The target is UPF0235 protein HVN35_01075 from Methanobacteriaceae, possibly one domain of it: MNRVQSTAKGITVNIEVSPNSSKFQITGYNQWRQTLEVKIKAPPSKGKANKEIMKEFSKLTGYETEIVSGHKSRRKTLRINGITEQSFVNILKKLKIDL
The starting binder is a nanobody, numbered straight along its chain: QVQLQESGGGLVQAGGSLRLSCAASEHLDDYTVMGWFRQAPGKEREFVAAILWRLGNTYYADSVKGRFTISRDNAKRTQYLQMSSLKPEDTAVYYCAARLGYVEDFRPERYSYWGQGTQVTVSS

Computed backbone of the complex, before any changes:
């Protein structure tokens, strides 16, 4: 039950990042790790990956996204401020991603 | 900044049809949600229809469902509102609007970019 958690001000979601891809893409959900699988264009170094992740999730949802843990890890926890869990789940369903 | 320009408004008889267009001044992000709102005199601006720019999903207010169809042409950076079976209560200024994010929240406050509006008048 840690894949998406409601907070007073939004949600948190765990992701696993694959860098150096041709495009940004949420590709699936890993049931064992309870993480969204995310491909990004940026290389893994110097905060470029983190900037792309925050930008792309903010654009996808319309809400501000920040990384709250895992800044130097391929496994990260995001906070998406202001969005409800149901709204985020519905967005993922539009991308054909089931949690 | 994205600028939006509506066209196609005018006077039409009840039961008639009209097609509104809204062109964007520059390329739209894939996560753009385009929409139409309308405002009759003395009333608040209300949601009419929305379309997810890349995915093509559409949403309609109950009052127009079955009569209005929203669509878009990505190459022309233009969305359309086909209005059919028009009623006098559809008379309003129609506004094109845009925002980022696929959240299903169609309140006017969520939209960042607005056109100037085009008048639609439906006579009985």
């Amino acid at each position: 039950m840690n894949r998406v958690q409601s907070t007073a001000k939004g949600i948190t979601v765990n992701i696993e990042v694959s860098p150096n891809s041709s495009k940004f893409q949420i590709t699936g959900y890993n049931q064992w790790r309870q993480t969204l699988e995310v491909k990004i264009k940026a290389p893994p170094s110097k905060g470029k990956a983190n900037k792309e992740i925050m930008k792309e999730f903010s654009k996808l949802t319309g809400y501000e996204t920040e990384i709250v843990s895992g800044h130097k890890s391929r496994r990260k926890t995001l906070r998406i401020n202001g969005i409800t869990e149901q709204s985020f789940v519905n967005i993922l369903k539009k991308l054909k991603i089931d949690l | 900044q994205v600028q939006l320009q509506e066209s196609g408004g005018g006077l039409v008889q009840a039961g008639g049809s009209l097609r509104l267009s809204c062109a964007a001044s520059e390329h739209l992000d894939d996560y753009t949600v385009m929409g139409w709102f309308r405002q009759a005199p003395g009333k608040e601006r209300e949601f009419v229809a929305a379309i997810l720019w890349r995915l093509g999903n559409t949403y309609y207010a109950d009052s127009v469902k079955g009569r209005f169809t929203i669509s878009r042409d990505n190459a022309k950076r233009t969305q359309y509102l086909q209005m059919s079976s028009l009623k006098p209560e559809d008379t309003a200024v129609y506004y094109c609007a845009a925002r980022l994010g696929y959240v299903e929240d169609f309140r006017p406050e969520r939209y960042s970019y607005w056109g100037q509006g085009t008048q639609v008048t439906v006579s009985s």
Every structure and every effect on binding described here is computed, a judgment drawn from how well a structure prediction model rated the modelled interface, and none of it has been measured.

Q: The first substitution is Y59R, in the binder's second binding loop, CDR2. Tyr59 sits at the edge of the interface, only just reaching the target's Lys94. Report the expected binding outcome of Y59R relative to the parent sequence, here the starting design.

A: Likely impaired, and by a large margin, so Tyr59 stays. In the model Arg59 finds no lasting partner on the target. Two contacts elsewhere also go: the binder's Glu104 no longer packs against Lys94, nor Arg110 against Tyr63. Arginine and Lys94 are both positively charged, so repulsion may contribute.

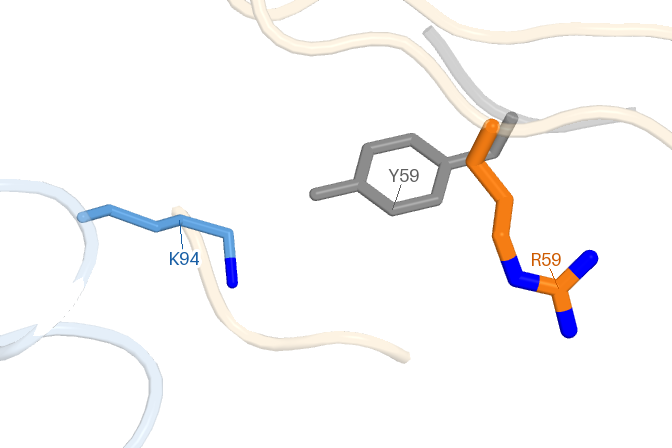
Close-up of Y59R, with the old side chain in gray, the new one in orange and the target's Lys94 in blue. These views use one predicted model apiece and draw its polar contacts as dashes; the discussion ignores those that don't recur across predictions.

Q: The next step moves to CDR1 with D29F. Asp29 packs against the target's Lys59 and forms a salt bridge with it. Should I expect D29F to boost binding over the parent sequence?

A: No, expect a steep decline in predicted binding; Asp29 is kept. The model cannot place Phe29 reliably, so no new contacts can be read. The likely reason is charge: phenylalanine has none, and cannot replace the salt bridge to Lys59.

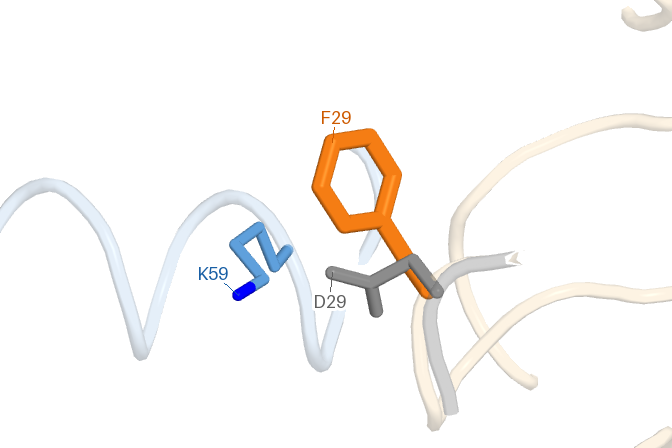
Close-up of D29F beside the target's Lys59.

Q: Now two substitutions arrive together, Y31F in CDR1 and Y102W in CDR3. Tyr31 packs on the target's Lys59 and Leu60. Tyr102 packs on Leu60 and Ile91, while its backbone hydrogen-bonds with the backbone of Leu60. Where does Y31F + Y102W land relative to the parent sequence?

A: Above it, by prediction, and both changes are carried forward. Phe31 keeps the old contacts and adds the target's Phe24. Trp102 keeps its backbone bond and its packing, and extends to Lys94 and Leu95. Nearby, the binder's Val103 gains contact with Ile83. More nonpolar contact is a plausible reason, but the pair was tried together, so neither change can claim the gain.

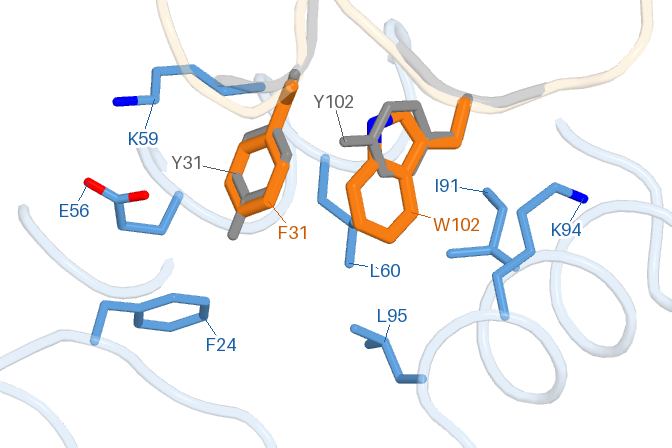
Close-up of Y31F and Y102W with the target's Phe24, Glu56, Lys59, Leu60, Ile91, Lys94 and Leu95.

Q: The parent sequence now carries Phe31 and Trp102, and this step revisits the second of these with W102L. Trp102 covers the target's Leu60, Ile91, Lys94 and Leu95, and its backbone bonds with that of Leu60. I'd welcome your opinion on whether W102L pushes the predicted affinity of the binder up or down.

A: Up, so Leu102 joins Phe31 in the parent sequence. The backbone bond survives, as does packing on Leu60 and Ile91, but the contacts with Lys94 and Leu95 disappear. A count of contacts would not foresee this gain. Perhaps a smaller, purely nonpolar side chain simply suits Leu60 and Ile91 better, though the contacts do not prove it.

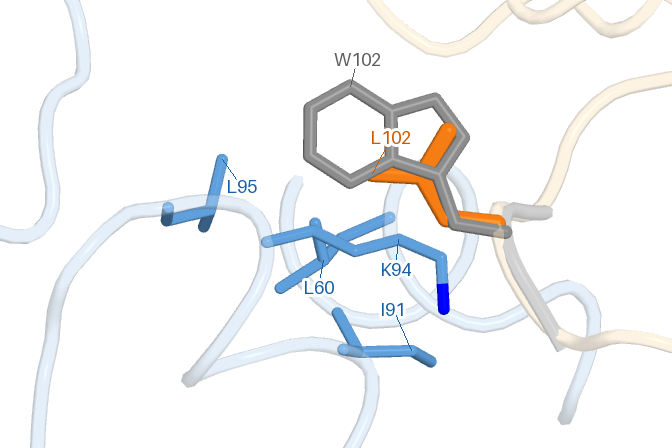
Close-up of W102L with the target's Leu60, Ile91, Lys94 and Leu95.

Q: Further along CDR3, D105T and R110I are made together. Asp105 only grazes the target's Tyr63. Arg110 does more, packing on Tyr63 while its side chain hydrogen-bonds to the backbone of Gly62. Report the expected binding outcome of D105T + R110I relative to the parent sequence.

A: Likely impaired, severely; neither change is kept. Neither new residue has a position the model can vouch for. Isoleucine cannot form the side-chain hydrogen bond that arginine made, which may account for part of the loss. How much belongs to D105T cannot be told from this pair.

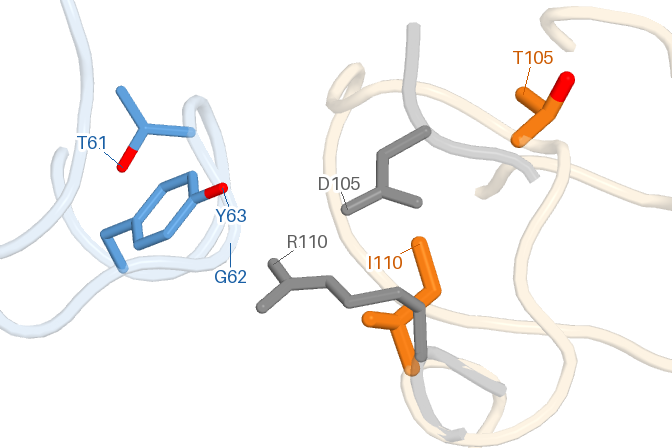
Close-up of D105T and R110I, laid onto the earlier design's pose, with the target's Thr61, Gly62 and Tyr63.

Q: Arg110 is changed again, this time to histidine, alongside a second CDR3 residue: L100K + R110H. Leu100 packs on the target's Lys59, and Arg110 holds Gly62 and Tyr63 as before. Should I expect this pair to boost binding?

A: No, expect a marked decline in the prediction, and the parent sequence is unchanged. Both new side chains are left without a dependable placement. L100K sets a positive charge where the target already has one at Lys59, a likely source of trouble, but the share due to R110H stays unresolved.

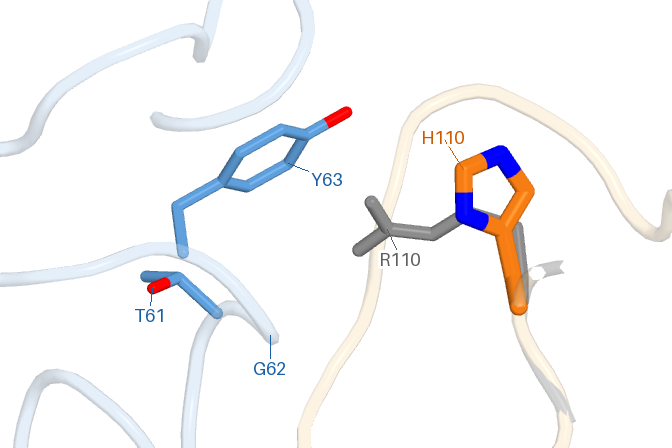
Close-up of R110H, laid onto the earlier design's pose, with the target's Thr61, Gly62 and Tyr63.

Q: This step tests G101Q, in the middle of CDR3. Gly101 has no side chain to offer; its contribution is a hydrogen bond between its backbone and that of the target's Lys59. Where does the G101Q variant land relative to the parent sequence?

A: Far below it, according to the model, so glycine remains. No trustworthy pose emerges for Gln101, and the backbone bond can no longer be counted on. Glutamine brings a sizeable side chain to a spot that had none, and a lack of room for it is the probable explanation.

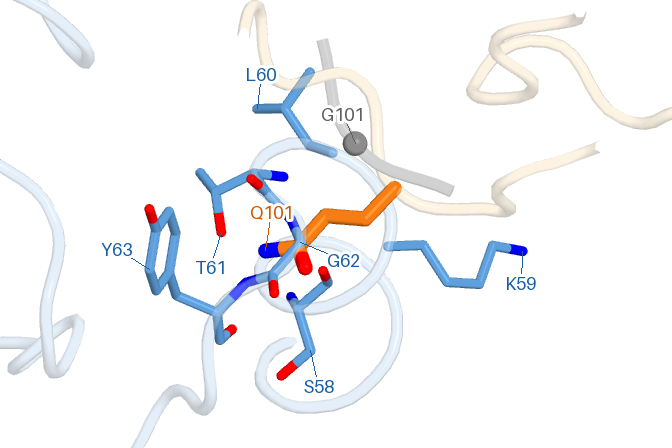
Close-up of G101Q, laid onto the earlier design's pose, with the target's Ser58, Lys59, Leu60, Thr61, Gly62 and Tyr63.

Q: Back in CDR2, Tyr59 is replaced by a neutral, nonpolar residue in Y59L. The tyrosine still makes only slight contact with the target's Lys94. I'd welcome your opinion on whether Y59L pushes the predicted affinity up or down.

A: Down, and a long way; Tyr59 stays in the parent sequence. Leu59 has no stable contact with the target, although the binder's Val103 picks up Ser87. Since uncharged leucine fails here as arginine did, charge repulsion cannot be the whole story at this position. Both replacements lose the aromatic ring, but the slight contact it makes does not explain so large a drop.

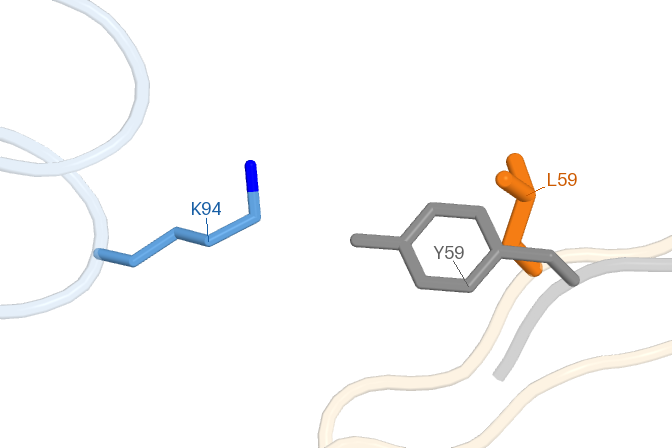
Close-up of Y59L beside the target's Lys94.

Q: Two small changes of shape come next, L52V in CDR2 and V103I in CDR3. Leu52 packs on the target's Lys94, and Val103 on Tyr63 and Ile91. Report the expected binding outcome of L52V + V103I relative to the parent sequence.

A: Likely impaired, and heavily, so both original residues are retained. Val52 loses its hold on Lys94, Ile103 keeps Tyr63 but not Ile91, and the binder's Leu100 comes away from Lys59. Valine is shorter than leucine, which may be why it fails to reach Lys94. The two effects cannot be separated.

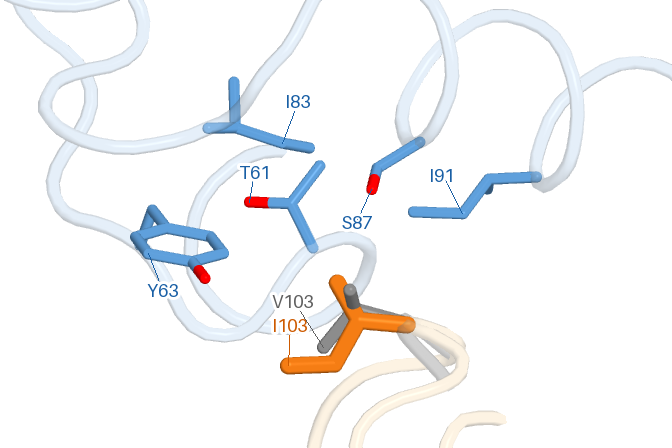
Close-up of V103I with the target's Thr61, Tyr63, Ile83, Ser87 and Ile91.

Q: This step alters both positions changed earlier, through F31L and L102Y. Phe31 packs on the target's Phe24, Lys59 and Leu60. Leu102 packs on Leu60 and Ile91 and keeps its backbone bond with Leu60. Should I expect F31L + L102Y to boost binding?

A: No, a sharp decline is predicted, and Phe31 and Leu102 hold their places. The model gives no reliable position for either newcomer. Leucine lacks the aromatic ring of Phe31, and tyrosine adds a polar group at 102; either could hurt, and the pairing hides which matters more.

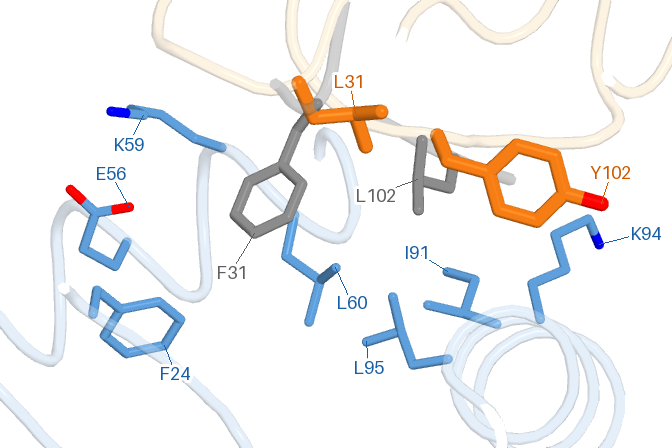
Close-up of F31L and L102Y, laid onto the earlier design's pose, with the target's Phe24, Glu56, Lys59, Leu60, Ile91, Lys94 and Leu95.

Q: Leu52 in CDR2 is now exchanged on its own, in L52Y. It lies against the target's Lys94. Where does the L52Y variant land relative to the parent sequence?

A: On par, as far as the prediction can tell, and without a gain the change is not adopted. Tyr52 packs on Lys94 just as Leu52 did. Both side chains are large enough to cover the lysine, which probably explains why the exchange makes so little difference.

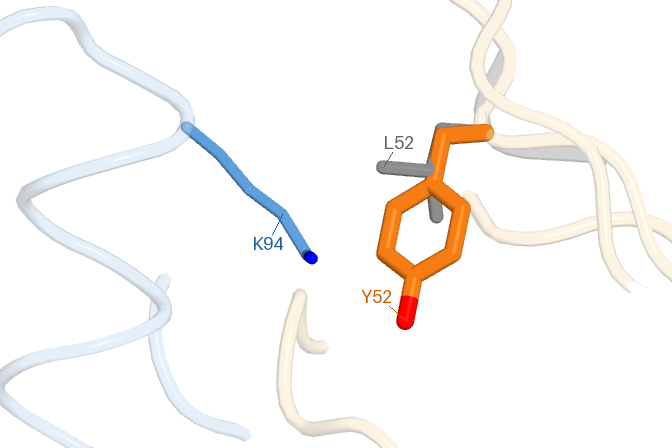
Close-up of L52Y beside the target's Lys94.

Q: The same L52Y returns with a partner, L102I. Leu52 rests on the target's Lys94; Leu102 packs on Leu60 and Ile91, with its backbone bonded to that of Leu60. I'd welcome your opinion on whether L52Y + L102I pushes the predicted affinity up or down.

A: Down, by a wide margin; the parent sequence keeps both leucines. On paper the contacts look healthy: Tyr52 still covers Lys94, and Ile102 keeps everything Leu102 had and adds Lys94. L52Y alone was neutral, so suspicion falls on L102I or on the combination. Isoleucine branches closer to the backbone than leucine, and that difference in shape may matter, but the contacts do not show why.

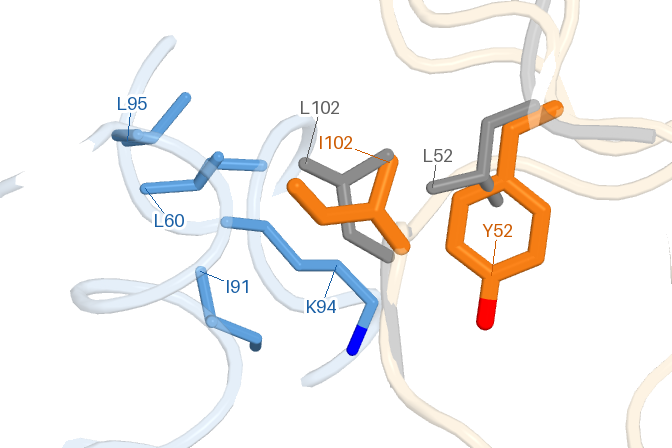
Close-up of L52Y and L102I with the target's Leu60, Ile91, Lys94 and Leu95.

Q: D105Y replaces Asp105 in CDR3 by itself. The aspartate makes only marginal contact with the target's Tyr63. Report the expected binding outcome of D105Y relative to the parent sequence.

A: Likely impaired, again by a large margin, so Asp105 stays. Tyr105 has no pose worth trusting. Tyrosine is much bulkier than aspartate and uncharged, and either trait might disturb this stretch of the loop. Asp105's faint contact alone would not have predicted such a loss.

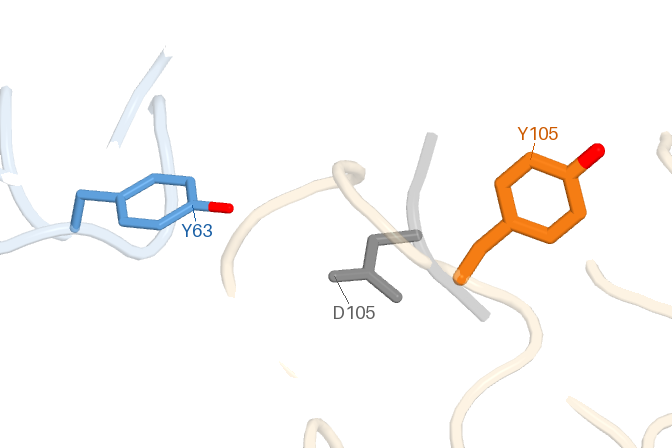
Close-up of D105Y, laid onto the earlier design's pose, with the target's Tyr63.

Q: Asp29 in CDR1 is tested a second time, with D29I. It still pairs packing with a salt bridge at the target's Lys59. Should I expect D29I to boost binding?

A: No, expect a large predicted decline, and Asp29 is kept. This variant is informative because Ile29 does still pack on Lys59; what has gone is the salt bridge. Together with the failure of D29F, this suggests that the negative charge is what matters here, beyond mere contact.

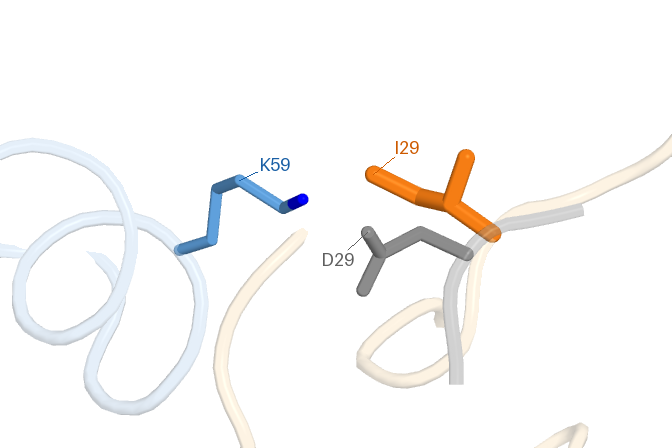
Close-up of D29I beside the target's Lys59.

Q: L55P changes the other CDR2 leucine that packs on the target's Lys94. Where does the L55P variant land relative to the parent sequence?

A: Well below it in the model's estimate, so Leu55 remains. Pro55 makes no lasting contact with the target. Proline is both smaller than leucine and more rigid in its backbone, so lost reach, a disturbed loop, or both could be responsible.

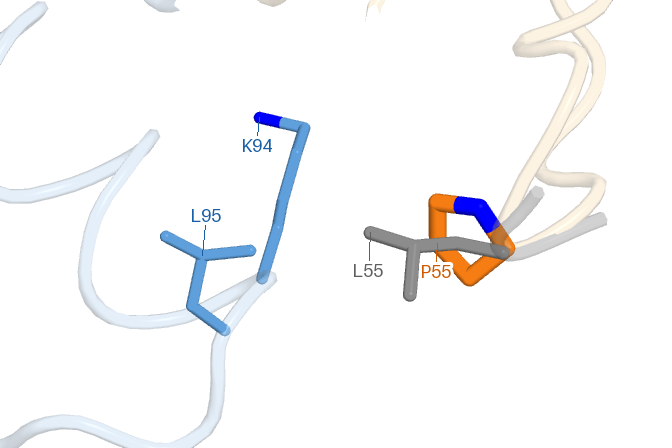
Close-up of L55P with the target's Lys94 and Leu95.

Q: Leu55 changes again, now to valine, in the pair L55V + G101S. Leu55 covers the target's Lys94, while Gly101 supplies the backbone bond with Lys59. I'd welcome your opinion on whether this pair pushes the predicted affinity up or down.

A: Down, strongly; both substitutions are dropped. The model is unsure where either new residue belongs. Serine is small, but it is still a side chain where glycine had none, which fits the earlier failure of G101Q. Valine's shorter reach may also count, and the pair leaves the blame shared.

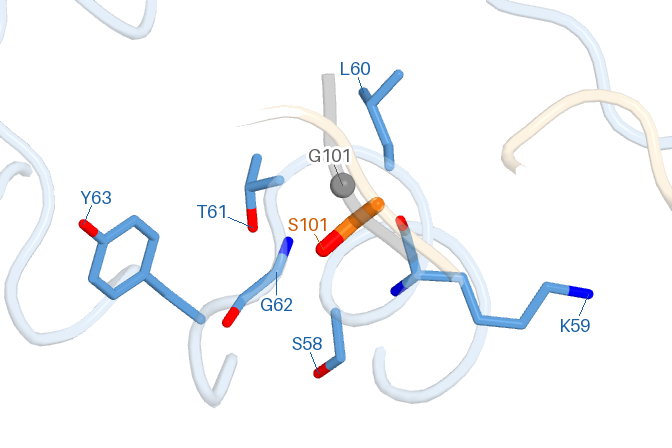
Close-up of G101S, laid onto the earlier design's pose, with the target's Ser58, Lys59, Leu60, Thr61, Gly62 and Tyr63.

Q: Two CDR3 residues change next, in L102M + E104Q. Leu102 packs on the target's Leu60 and Ile91 and has its backbone bond with Leu60. Glu104 packs on Lys94 and forms a salt bridge with it. Report the expected binding outcome relative to the parent sequence.

A: Likely impaired, by a large margin, and neither change is carried forward. Met102 keeps the backbone bond and Ile91, swapping its packing on Leu60 for Lys94. Gln104 is left with a glancing touch on Lys94. Glutamine is neutral, so the lost salt bridge is a reasonable suspect, though L102M may share the blame.

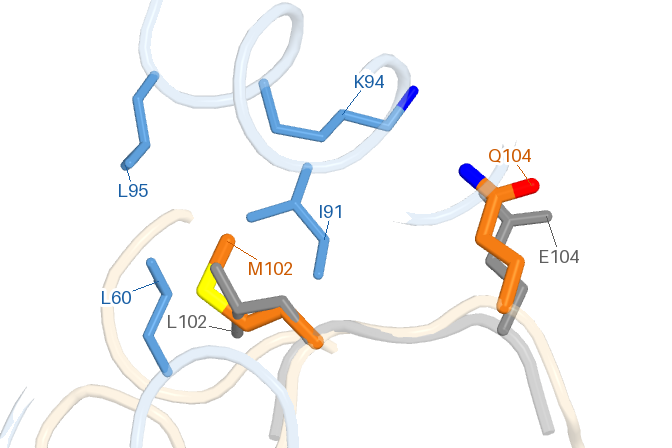
Close-up of L102M and E104Q with the target's Leu60, Ile91, Lys94 and Leu95.

Q: G101E + R110Y touches two familiar CDR3 positions. Gly101 gives its backbone bond to the target's Lys59; Arg110 packs on Tyr63 and bonds through its side chain to the backbone of Gly62. Should I expect this pair to boost binding?

A: No, the prediction falls steeply, and Gly101 and Arg110 stay. Neither Glu101 nor Tyr110 settles into a believable position. Glutamate's negative charge near Lys59 evidently does not rescue the pair, which is consistent with position 101 having little room for a side chain. The part played by R110Y remains open.

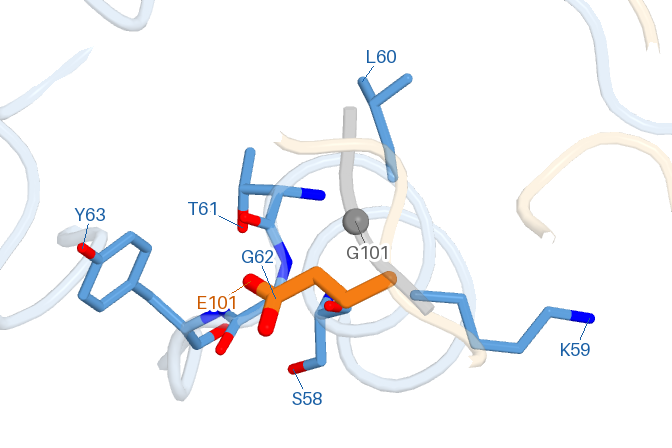
Close-up of G101E, laid onto the earlier design's pose, with the target's Ser58, Lys59, Leu60, Thr61, Gly62 and Tyr63.

Q: F31Y + R110H restores the starting residue at 31 and brings histidine back at 110. Phe31 packs on the target's Phe24, Lys59 and Leu60, and Arg110 engages Gly62 and Tyr63. Where does this variant land relative to the parent sequence?

A: Below it, by prediction, though the drop is less severe than in most of the losing steps. Tyr31 keeps Lys59 and Leu60 but gives up Phe24, and His110 has no steady contact with the target. Histidine is shorter than arginine and may not reach as far. The loss belongs to the pair.

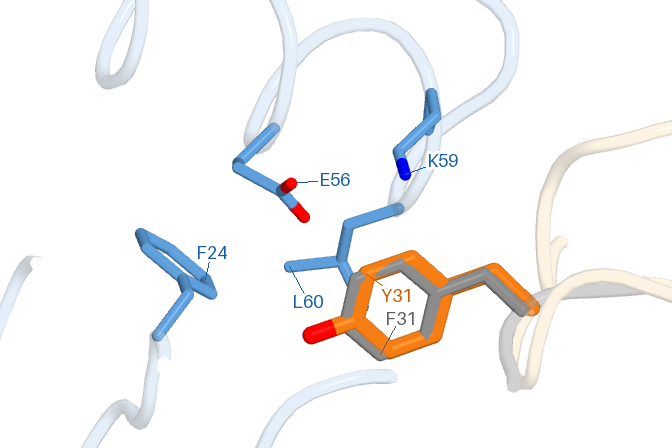
Close-up of F31Y with the target's Phe24, Glu56, Lys59 and Leu60.

The best design overall is therefore the parent sequence reached with W102L: the starting nanobody with Phe31 and Leu102 in place of two tyrosines. It is predicted to bind far better than the start, and its modelled interface is confident: QVQLQESGGGLVQAGGSLRLSCAASEHLDDFTVMGWFRQAPGKEREFVAAILWRLGNTYYADSVKGRFTISRDNAKRTQYLQMSSLKPEDTAVYYCAARLGLVEDFRPERYSYWGQGTQVTVSS

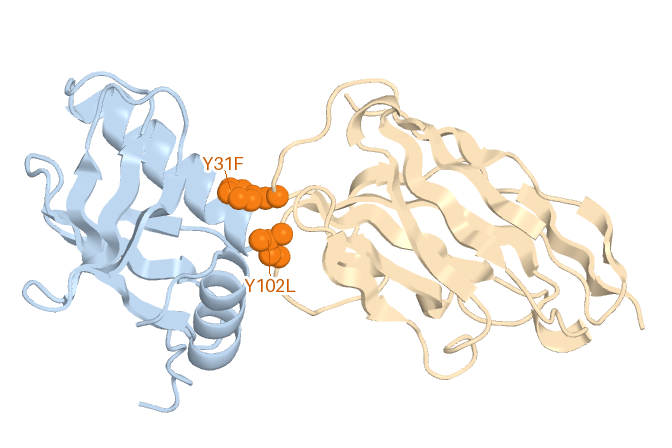
The whole final complex, with the target in pale blue, the binder in pale orange and the side chains that differ from the start as orange spheres.

What does this target want from a binder? The predictions favor matching its lysines with opposite charge. Asp29 faces Lys59, and both uncharged replacements fail there. Glu104 faces Lys94 and looks similar, though it was tested only alongside L102M. Added positive charge near these lysines, as in Y59R and L100K, went with large losses, the second within a pair.

Between the lysines, the target's Leu60 and Ile91 favor a nonpolar side chain at 102, with leucine the best found. Isoleucine, methionine and tyrosine fared worse there, always with a partner change. Phe31 is the preferred aromatic at its position, where it also reaches Phe24, but its own contribution was never isolated.

In CDR2, Lys94 favors broad side chains lying over it. Leucine and tyrosine serve equally at 52, while Leu55 is best left alone. Tyr59 also deserves keeping, although its contacts do not say why.

In CDR3, the predictions favor glycine at 101, where every side chain tried was costly, most clearly glutamine, tested alone. They favor arginine at 110, whose side chain holds Gly62 and Tyr63; each replacement lost, but always in a pair. Asp105 is worth preserving despite its faint contact, and Val103 has only one paired test against it. The broader lesson is that contacts guide but do not decide: trading tryptophan for leucine at 102 gave up contacts and was still predicted to improve binding.